The starting design is a small helical binder of 74 residues, set against a putative glucose-6-phosphate 1-epimerase from Betaproteobacteria, possibly just one domain of it.

Target: MISEKYISAAESYKITQNEIGLKFITIDNRLASAKIALQGAHIMQWKPHDIKNEVLWLSSNTRYMHGRSIRGGVPICWPWFGAHPTDGSFCPHGFARVIPWRINEVIDLESGATKVTFVMLPTPEVNRQLSYQFNLEFSITIGSSIHLDLKTTNLSEQPFLIGEGYHTYFQISDIENIEVTGLENKIYSDKARGYKKFTQEDQIKFDAEFDRVYLNTKDTCVIHDKGFDRKIIVQKENSESTVIWTPWDKKVKTMVDMGTEDEWKKMICVESVNALENSVMVYPNESHNLIAEYLVQEY

Starting binder: MFFFLLKYGDPALLEEVEDFVSGLSDEKKEKYYELDREFYKKYKKEIYESQGYLTENIAELMKEFLKMAKEKLK

The two are predicted to dock like this:
């Protein structure tokens, strides 16, 4: 049950609901517009007013259903990233993105940006999947850049291991028109090659399915897009892993929600995560913040 | 200690850890968490790479850790 209790000092937002009862917050402030589903605290769209093209990719045929994650935008992966650590019957990427969150606060800032704070609801489904007491808060500052802050607080008496990430889908002109910098000389685990480790030598370009977890890197990544004449800068804090993913034509055929025809060519995932050996132990009465910030620079 | 590994791989050891920690004073709980943090820092790669299985080596390290913690915090 989505909480109806929240505090607002802002006039830049509206709450909407679709025909099946999924709720959304839409924001239109001096600097940008955004749309966020309350399920999963899922950012679907963010666009600074002064740029030409969308920043985030959203599948045209994504399904809006209770308990089903939206394909695109910024899905929150928590409290595991990828496969469940001990039970393959659980869905990948945790449960946070498919359960309700409530809006705790919406504030218009002096800069013209808007800050929205979500809190994940402790539903029976959450309690069934995770027996630790915790608080999970997601703060989004929406402006000329977008700042993401996922705060895990351990309220139990045992250390709490999490995998986590922003599974962000960026809008691009075409996968063949881009390159990604910032991961040169980093070691990665390659899902396509049995999770074996290799070293990235040069900037990343794409000619096939690409699914790599770059380990032990806090570096900024930059998506250079010659088709849109822009770059997207992906900054992060307290994230020691970065995932780069494109499904390519063969993998995409096994996915029912990746849009029509060639929509997959218009996205790239650059994910700020803590995965594998970079998973985070959160000790009792401590908090951990996963922070990302996205900026767009047009030429 | 890794809750997920113990919960599914050795729930009896998890119960033993939980019983031990719950019996500690607040001061000794803080010391226990300091010891656990150093254990995780030292072995996190090996512990995570055993995902899905509590390997014999990792289980031995966890038992040795618990024994050492009990000695230091009694």
């Amino acid at each position: 049950m989505i909480s109806e209790k929240y505090i607002s000092a802002a006039e830049s937002y509206k709450i909407t609901q679709n025909e099946i009862g999924l709720k959304f917050i839409t924001i239109d402030n001096r600097l940008a517009s955004a749309k966020i589903a309350l399920q999963g605290a899922h950012i679907m769209q963010w666009k600074p007013h002064d740029i030409k093209n969308e920043v985030l990719w959203l599948s045209s045929n994504t399904r809006y259903m209770h308990g089903r994650s939206i394909r695109g935008g910024v899905p929150i992966c928590w409290p595991w990233f990828g496969a469940h650590p001990t039970d393959g019957s659980f869905c990948p990427h945790g449960f946070a993105r498919v359960i309700p969150w409530r809006i705790n606060e919406v504030i218009d800032l002096e800069s013209g940006a808007t800050k929205v704070t979500f809190v994940m609801l402790p539903t029976p489904e959450v309690n069934r999947q995770l027996s630790y007491q915790f608080n999970l808060e997601f703060s989004i500052t929406i402006g000329s850049s977008i700042h993401l802050d996922l705060k895990t607080t351990n309220l139990s008496e045992q250390p709490f291991l999490i995998g986590e990430g922003y599974h962000t889908y960026f809008q691009i002109s075409d996968i063949e028109n881009i390159e990604v910098t910032g991961l040169e000389n980093k070691i990665y685990s390659d899902k396509a090659r049995g999770y074996k480790k290799f070293t990235q030598e040069d900037q990343i370009k794409f000619d096939a399915e690409f699914d790599r977890v770059y380990l032990n890197t806090k570096d900024t990544c930059v998506i250079h897009d010659k088709g849109f004449d822009r770059k997207i800068i992906v900054q992060k804090e307290n994230s020691e892993s970065t995932v780069i993913w494109t499904p390519w034509d063969k993998k995409v055929k096994t996915m029912v929600d990746m849009g029509t025809e060639d929509e997959w060519k218009k996205m790239i995932c650059v994910e700020s995560v803590n995965a594998l050996e970079n998973s985070v132990m959160v000790y009792p009465n401590e908090s951990h913040n996963l922070i990302a910030e996205y900026l767009v620079q047009e030429y | 200690m890794f809750f997920f590994l113990l919960k599914y791989g050795d729930p009896a050891l998890l119960e033993e850890v939980e019983d031990f920690v719950s019996g500690l004073s607040d001061e000794k709980k803080e010391k226990y968490y300091e010891l656990d943090r150093e254990f995780y820092k030292k072995y996190k790669k090996e512990i995570y790479e055993s995902q899905g299985y509590l390997t014999e080596n990792i289980a031995e390290l966890m038992k040795e850790f618990l024994k050492m913690a009990k000695e230091k915090l009694k």

The binder lies mostly across target loops. Its first helix puts F3 against the target's Y132 and F4 against P85. Its third helix runs from K29 to Y48, past the target's E157, P159, Y283, M281 and L276. All structures and outcomes here are computed, and no affinity has been measured.

What does R37Q do to the starting design?

Result: It is predicted to destabilize the complex. The binder's R37 rests against the target's Y283, makes a backbone hydrogen bond with it and forms a salt bridge with E286. Glutamine is shorter and neutral, so losing that charge pair is a likely cause, though the variant has no reliable pose to inspect. The starting design remains the current lead.

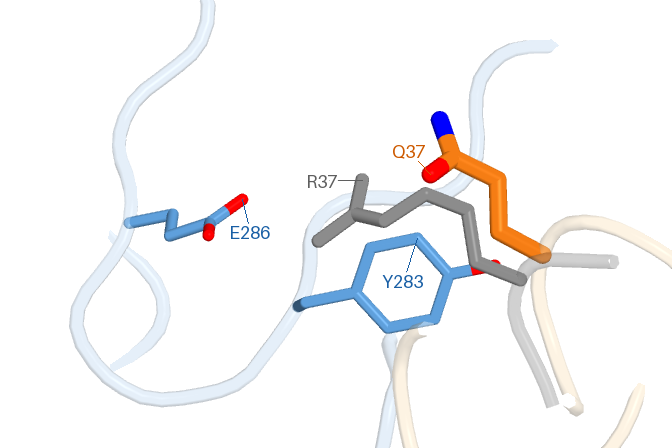
R37Q beside target Y283 and E286, with the old side chain gray, the new one orange and target residues blue. Here and below, any dashes link polar atoms that lie close in one sampled model; the description keeps to bonds found in a majority of the models.

How does V17L/D36Y fare?

Result: The pair is predicted to stabilize the complex and becomes the current lead. D36 hydrogen-bonds to the target's Y283. Tyrosine gives up that bond but spreads across P159, M281 and Y283, a largely nonpolar patch that plausibly suits a ring. In the second helix, L17 makes a backbone hydrogen bond with the target's Q158, which valine only brushes. Elsewhere, the binder's M1 and K7 gain hydrogen bonds to the target backbone, while Y40 loses one. Neither replacement can be credited alone.

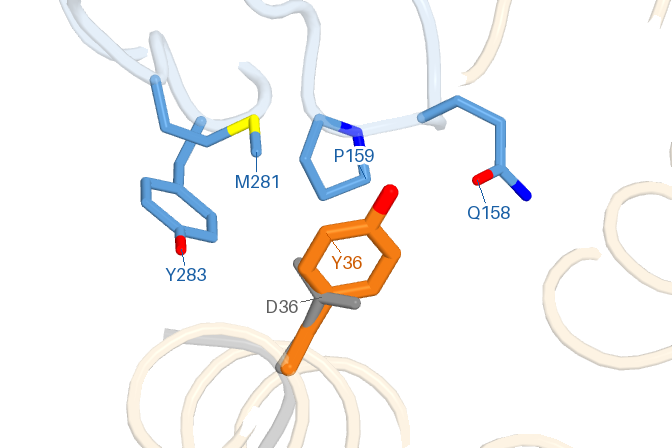
D36Y with target Q158, P159, M281 and Y283.

What about L5Q, in the first helix?

Result: A more stable complex is predicted, and Q5 is carried forward. Leucine lies against the target's P85 and T86, whereas glutamine keeps only T86. Far away, the binder's K44 gains a hydrogen bond to the backbone of target E277. A polar side chain may suit this spot, but the local contacts do not explain the gain.

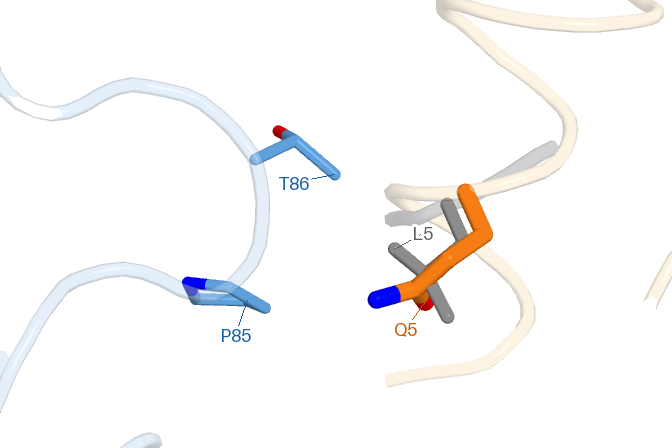
L5Q next to target P85 and T86.

What happens with K7F/Y40L?

Result: This variant is predicted to destabilize the complex sharply, and no dependable pose emerges. In the current lead, K7 hydrogen-bonds to the backbone of target R128, which a phenylalanine side chain cannot do. Y40 lies against the target's M281, and leucine offers a smaller surface. Either change could be responsible, and neither is kept.

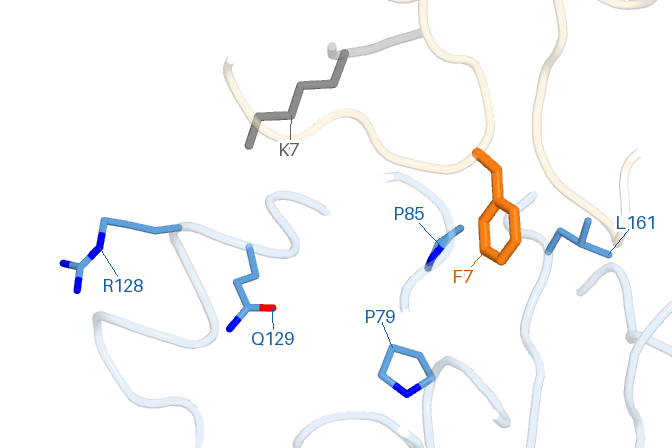
K7F, with the variant laid onto the earlier pose, near target P79, P85, R128, Q129 and L161.

How does the complex respond to Y48H?

Result: The replacement is predicted to destabilize it. Tyrosine sits against the target's L276 and E277. Histidine hydrogen-bonds to the backbone of both and touches L161, E277 and S279. At the binder's N-terminal end, however, F2 leaves target L161, F4 leaves P85 and K7 loses its bond to R128. Those losses may outweigh the local gains in this design, so Y48 stays for now.

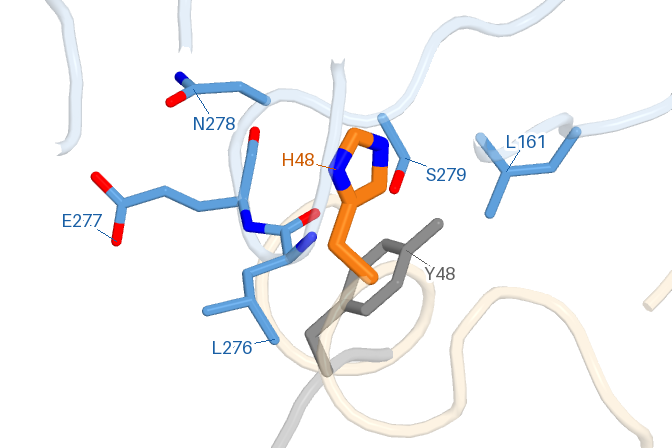
Y48H, with the old binder laid onto the new pose, among target L161, L276, E277, N278 and S279.

What is the effect of L17N?

Result: The prediction is a strongly destabilized complex, with no trustworthy pose. In the current lead, L17 only grazes the target's Q158, so interface contacts hardly account for this. Asparagine is polar and a poor helix former, and it may unsettle the binder's own fold. Leucine stays.

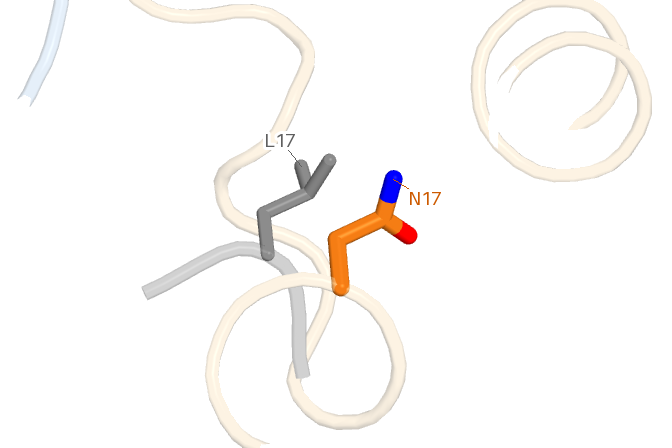
L17N, with no target residue near enough to be drawn.

Where does Y36L leave the design?

Result: Leucine is predicted to destabilize the complex severely, and the binder can no longer be placed with confidence. Y36 covers the target's P159, M281 and Y283. Leucine is hydrophobic but has neither a flat ring nor a polar group, which suggests that nonpolar bulk is not enough here. The current lead is unchanged.

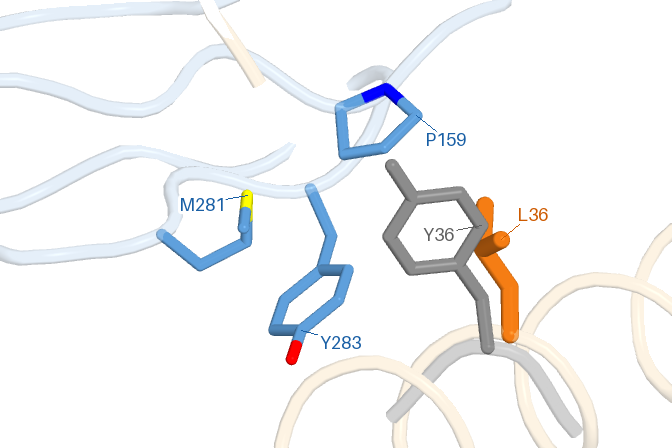
Y36L facing target P159, M281 and Y283.

And Y36H?

Result: Histidine is predicted to stabilize the complex, giving a new lead. It keeps tyrosine's contacts with the target's P159, M281 and Y283, and adds side-chain and backbone hydrogen bonding with Y283. It seems to combine the packing of a ring with the polar contact that the original aspartate makes. Nearby, the binder's Y33 also settles against Y283, although K44 and Y48 lose contacts with target E277.

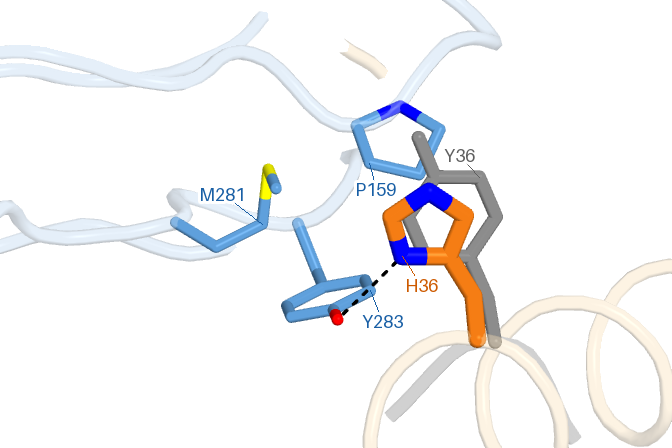
Y36H alongside target P159, M281 and Y283.

What comes of Y48H/G52A?

Result: Together they are predicted to stabilize the complex, and both join the current lead. Y48 now lies against the target's L276 and S279, while H48 touches L276 and E277 and hydrogen-bonds to the L276 backbone. G52 skims target P85 and L276, and alanine has no lasting target contact, though it may steady the fourth helix. The binder's S22 also gains a hydrogen bond to target E157. Since Y48H alone is unfavorable in the earlier design, the difference could come from A52, from the arrival of H36, or from both.

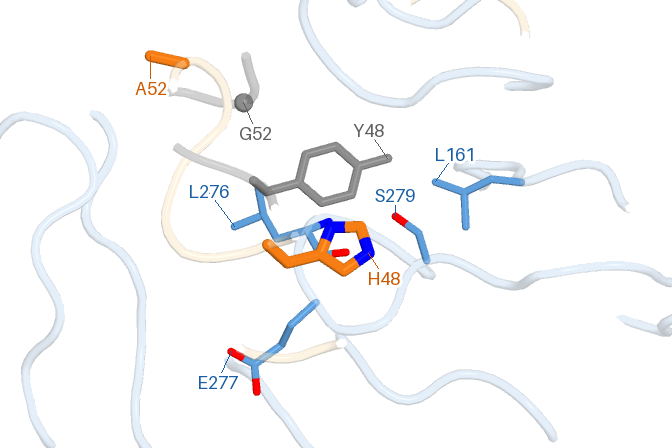
Y48H/G52A with target L161, L276, E277 and S279.

What does V21R bring?

Result: It is predicted to destabilize the complex substantially and is dropped. Valine sits against the target's Q158. Arginine reaches E157 instead, forming a salt bridge and a hydrogen bond to its backbone. Meanwhile, the binder's M1, F2 and E18 lose their packing with target Q158, M281 and Y132, respectively. The long side chain appears to win its charge pair at the expense of the surrounding fit.

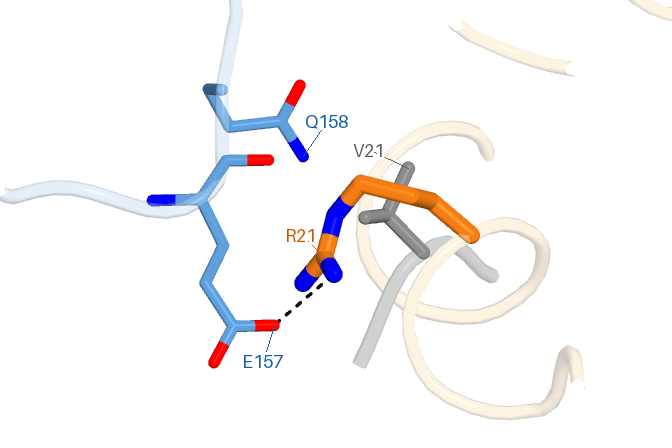
V21R near target E157 and Q158.

How does Y40M/K44L compare with the current lead?

Result: A large destabilization is predicted, so neither replacement is kept. Methionine retains tyrosine's contact with the target's M281, and L44 meets L161, whereas lysine only brushes E277. But the pose shifts, and the binder's M1 loses its backbone hydrogen bonds with target P159 and L161. The new hydrophobic contact may pull the binder out of register, though the two replacements cannot be separated.

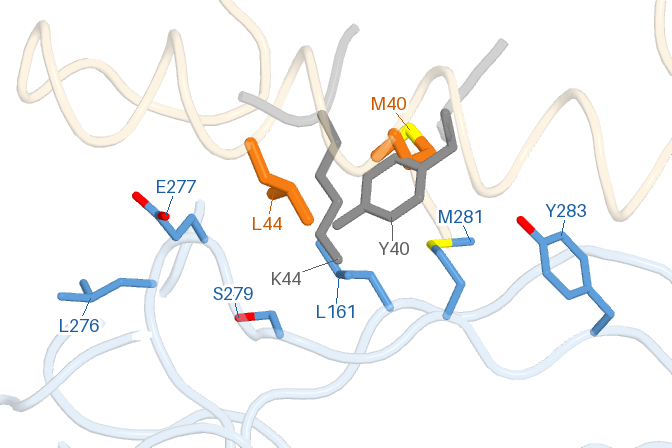
Y40M/K44L amid target L161, L276, E277, S279, M281 and Y283.

What follows from E18Q/Y40L?

Result: This pair is predicted to leave the complex markedly less stable and is set aside. E18 hydrogen-bonds to the target's Y132 and packs against Y132 and Q158, while glutamine only skims S131 and Q158. L40 likewise makes only glancing contact with M281, where tyrosine packs. Both sites loosen, so either could explain the result.

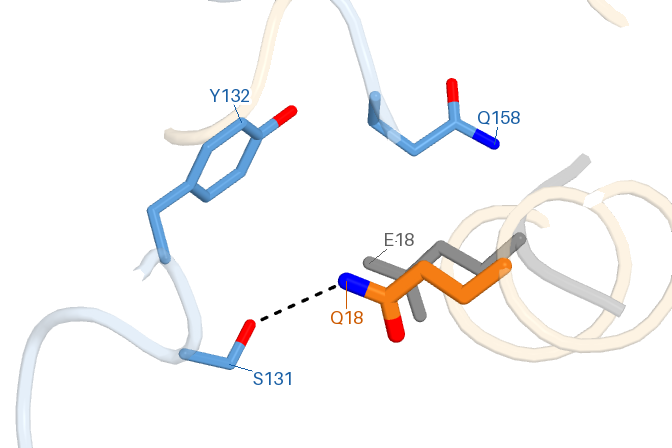
E18Q by target S131, Y132 and Q158.

What about R37V/K44R?

Result: The variant is predicted to destabilize the complex heavily, with no credible pose, and the current lead stands. Valine cannot replace R37's salt bridge with target E286 and has less reach along Y283. K44R keeps the charge at a position that scarcely meets target E277. Given R37Q, position 37 is the likelier cause, although this pair does not isolate it.

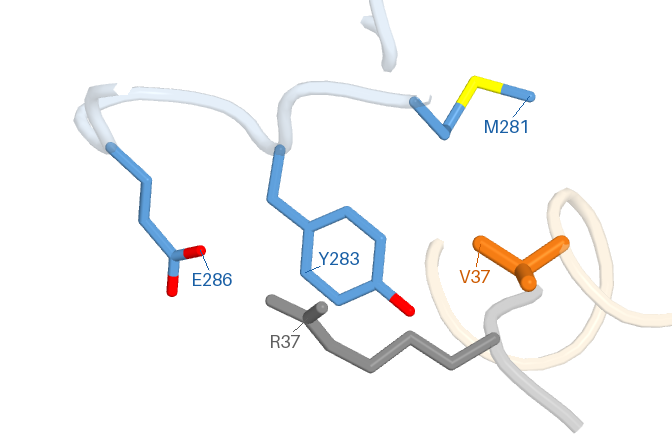
R37V with target M281, Y283 and E286.

How does E18Q/H48Y turn out?

Result: These replacements are predicted to destabilize the complex and are not adopted. Q18 again lacks glutamate's hydrogen bond to target Y132. Tyrosine at 48 still touches L276 and E277 but loses histidine's bond to the L276 backbone. The binder's F3 and F4 also come away from target F160. Either replacement may contribute.

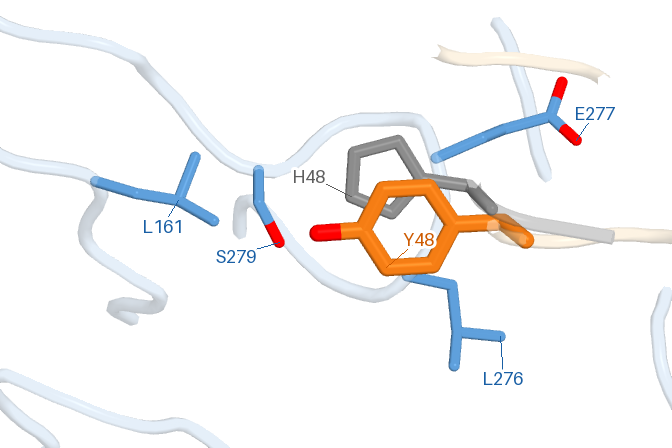
H48Y beside target L161, L276, E277 and S279.

The best design overall carries L5Q/V17L/D36H/Y48H/G52A. It is predicted to form a far more stable complex than the starting design, with a confidently modelled interface.

Final binder: MFFFQLKYGDPALLEELEDFVSGLSDEKKEKYYELHREFYKKYKKEIHESQAYLTENIAELMKEFLKMAKEKLK

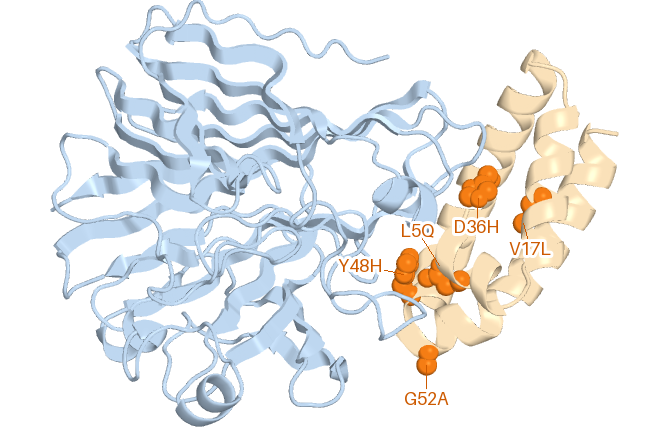
The whole final complex, with the target pale blue, the binder pale orange and side chains that differ from the start as orange spheres.

For this target, the predictions favor a binder centered on the target's P159, M281 and Y283. Binder position 36 does best with histidine, a ring that can also hydrogen-bond, and position 37 with an arginine reaching target E286. Around them, the best model has Y33 on target P159 and Y283, Y40 on M281, and K29 paired with E157. At the N-terminus, M1 pairs its backbone with target P159 and L161, while F2, F3 and F4 cover a nonpolar surface that includes M281, F160 and W80.

The predictions also favor glutamine at binder position 5, leucine at 17 and a compact valine at 21. Support for E18 and Y40 comes only from paired replacements, and H48 is favored only in the company of H36 and A52. They argue against leucine at 36, asparagine at 17, arginine at 21 and removing the charge at 37. A new contact is also worth little in these models when the binder's N-terminal end loses its hold in exchange.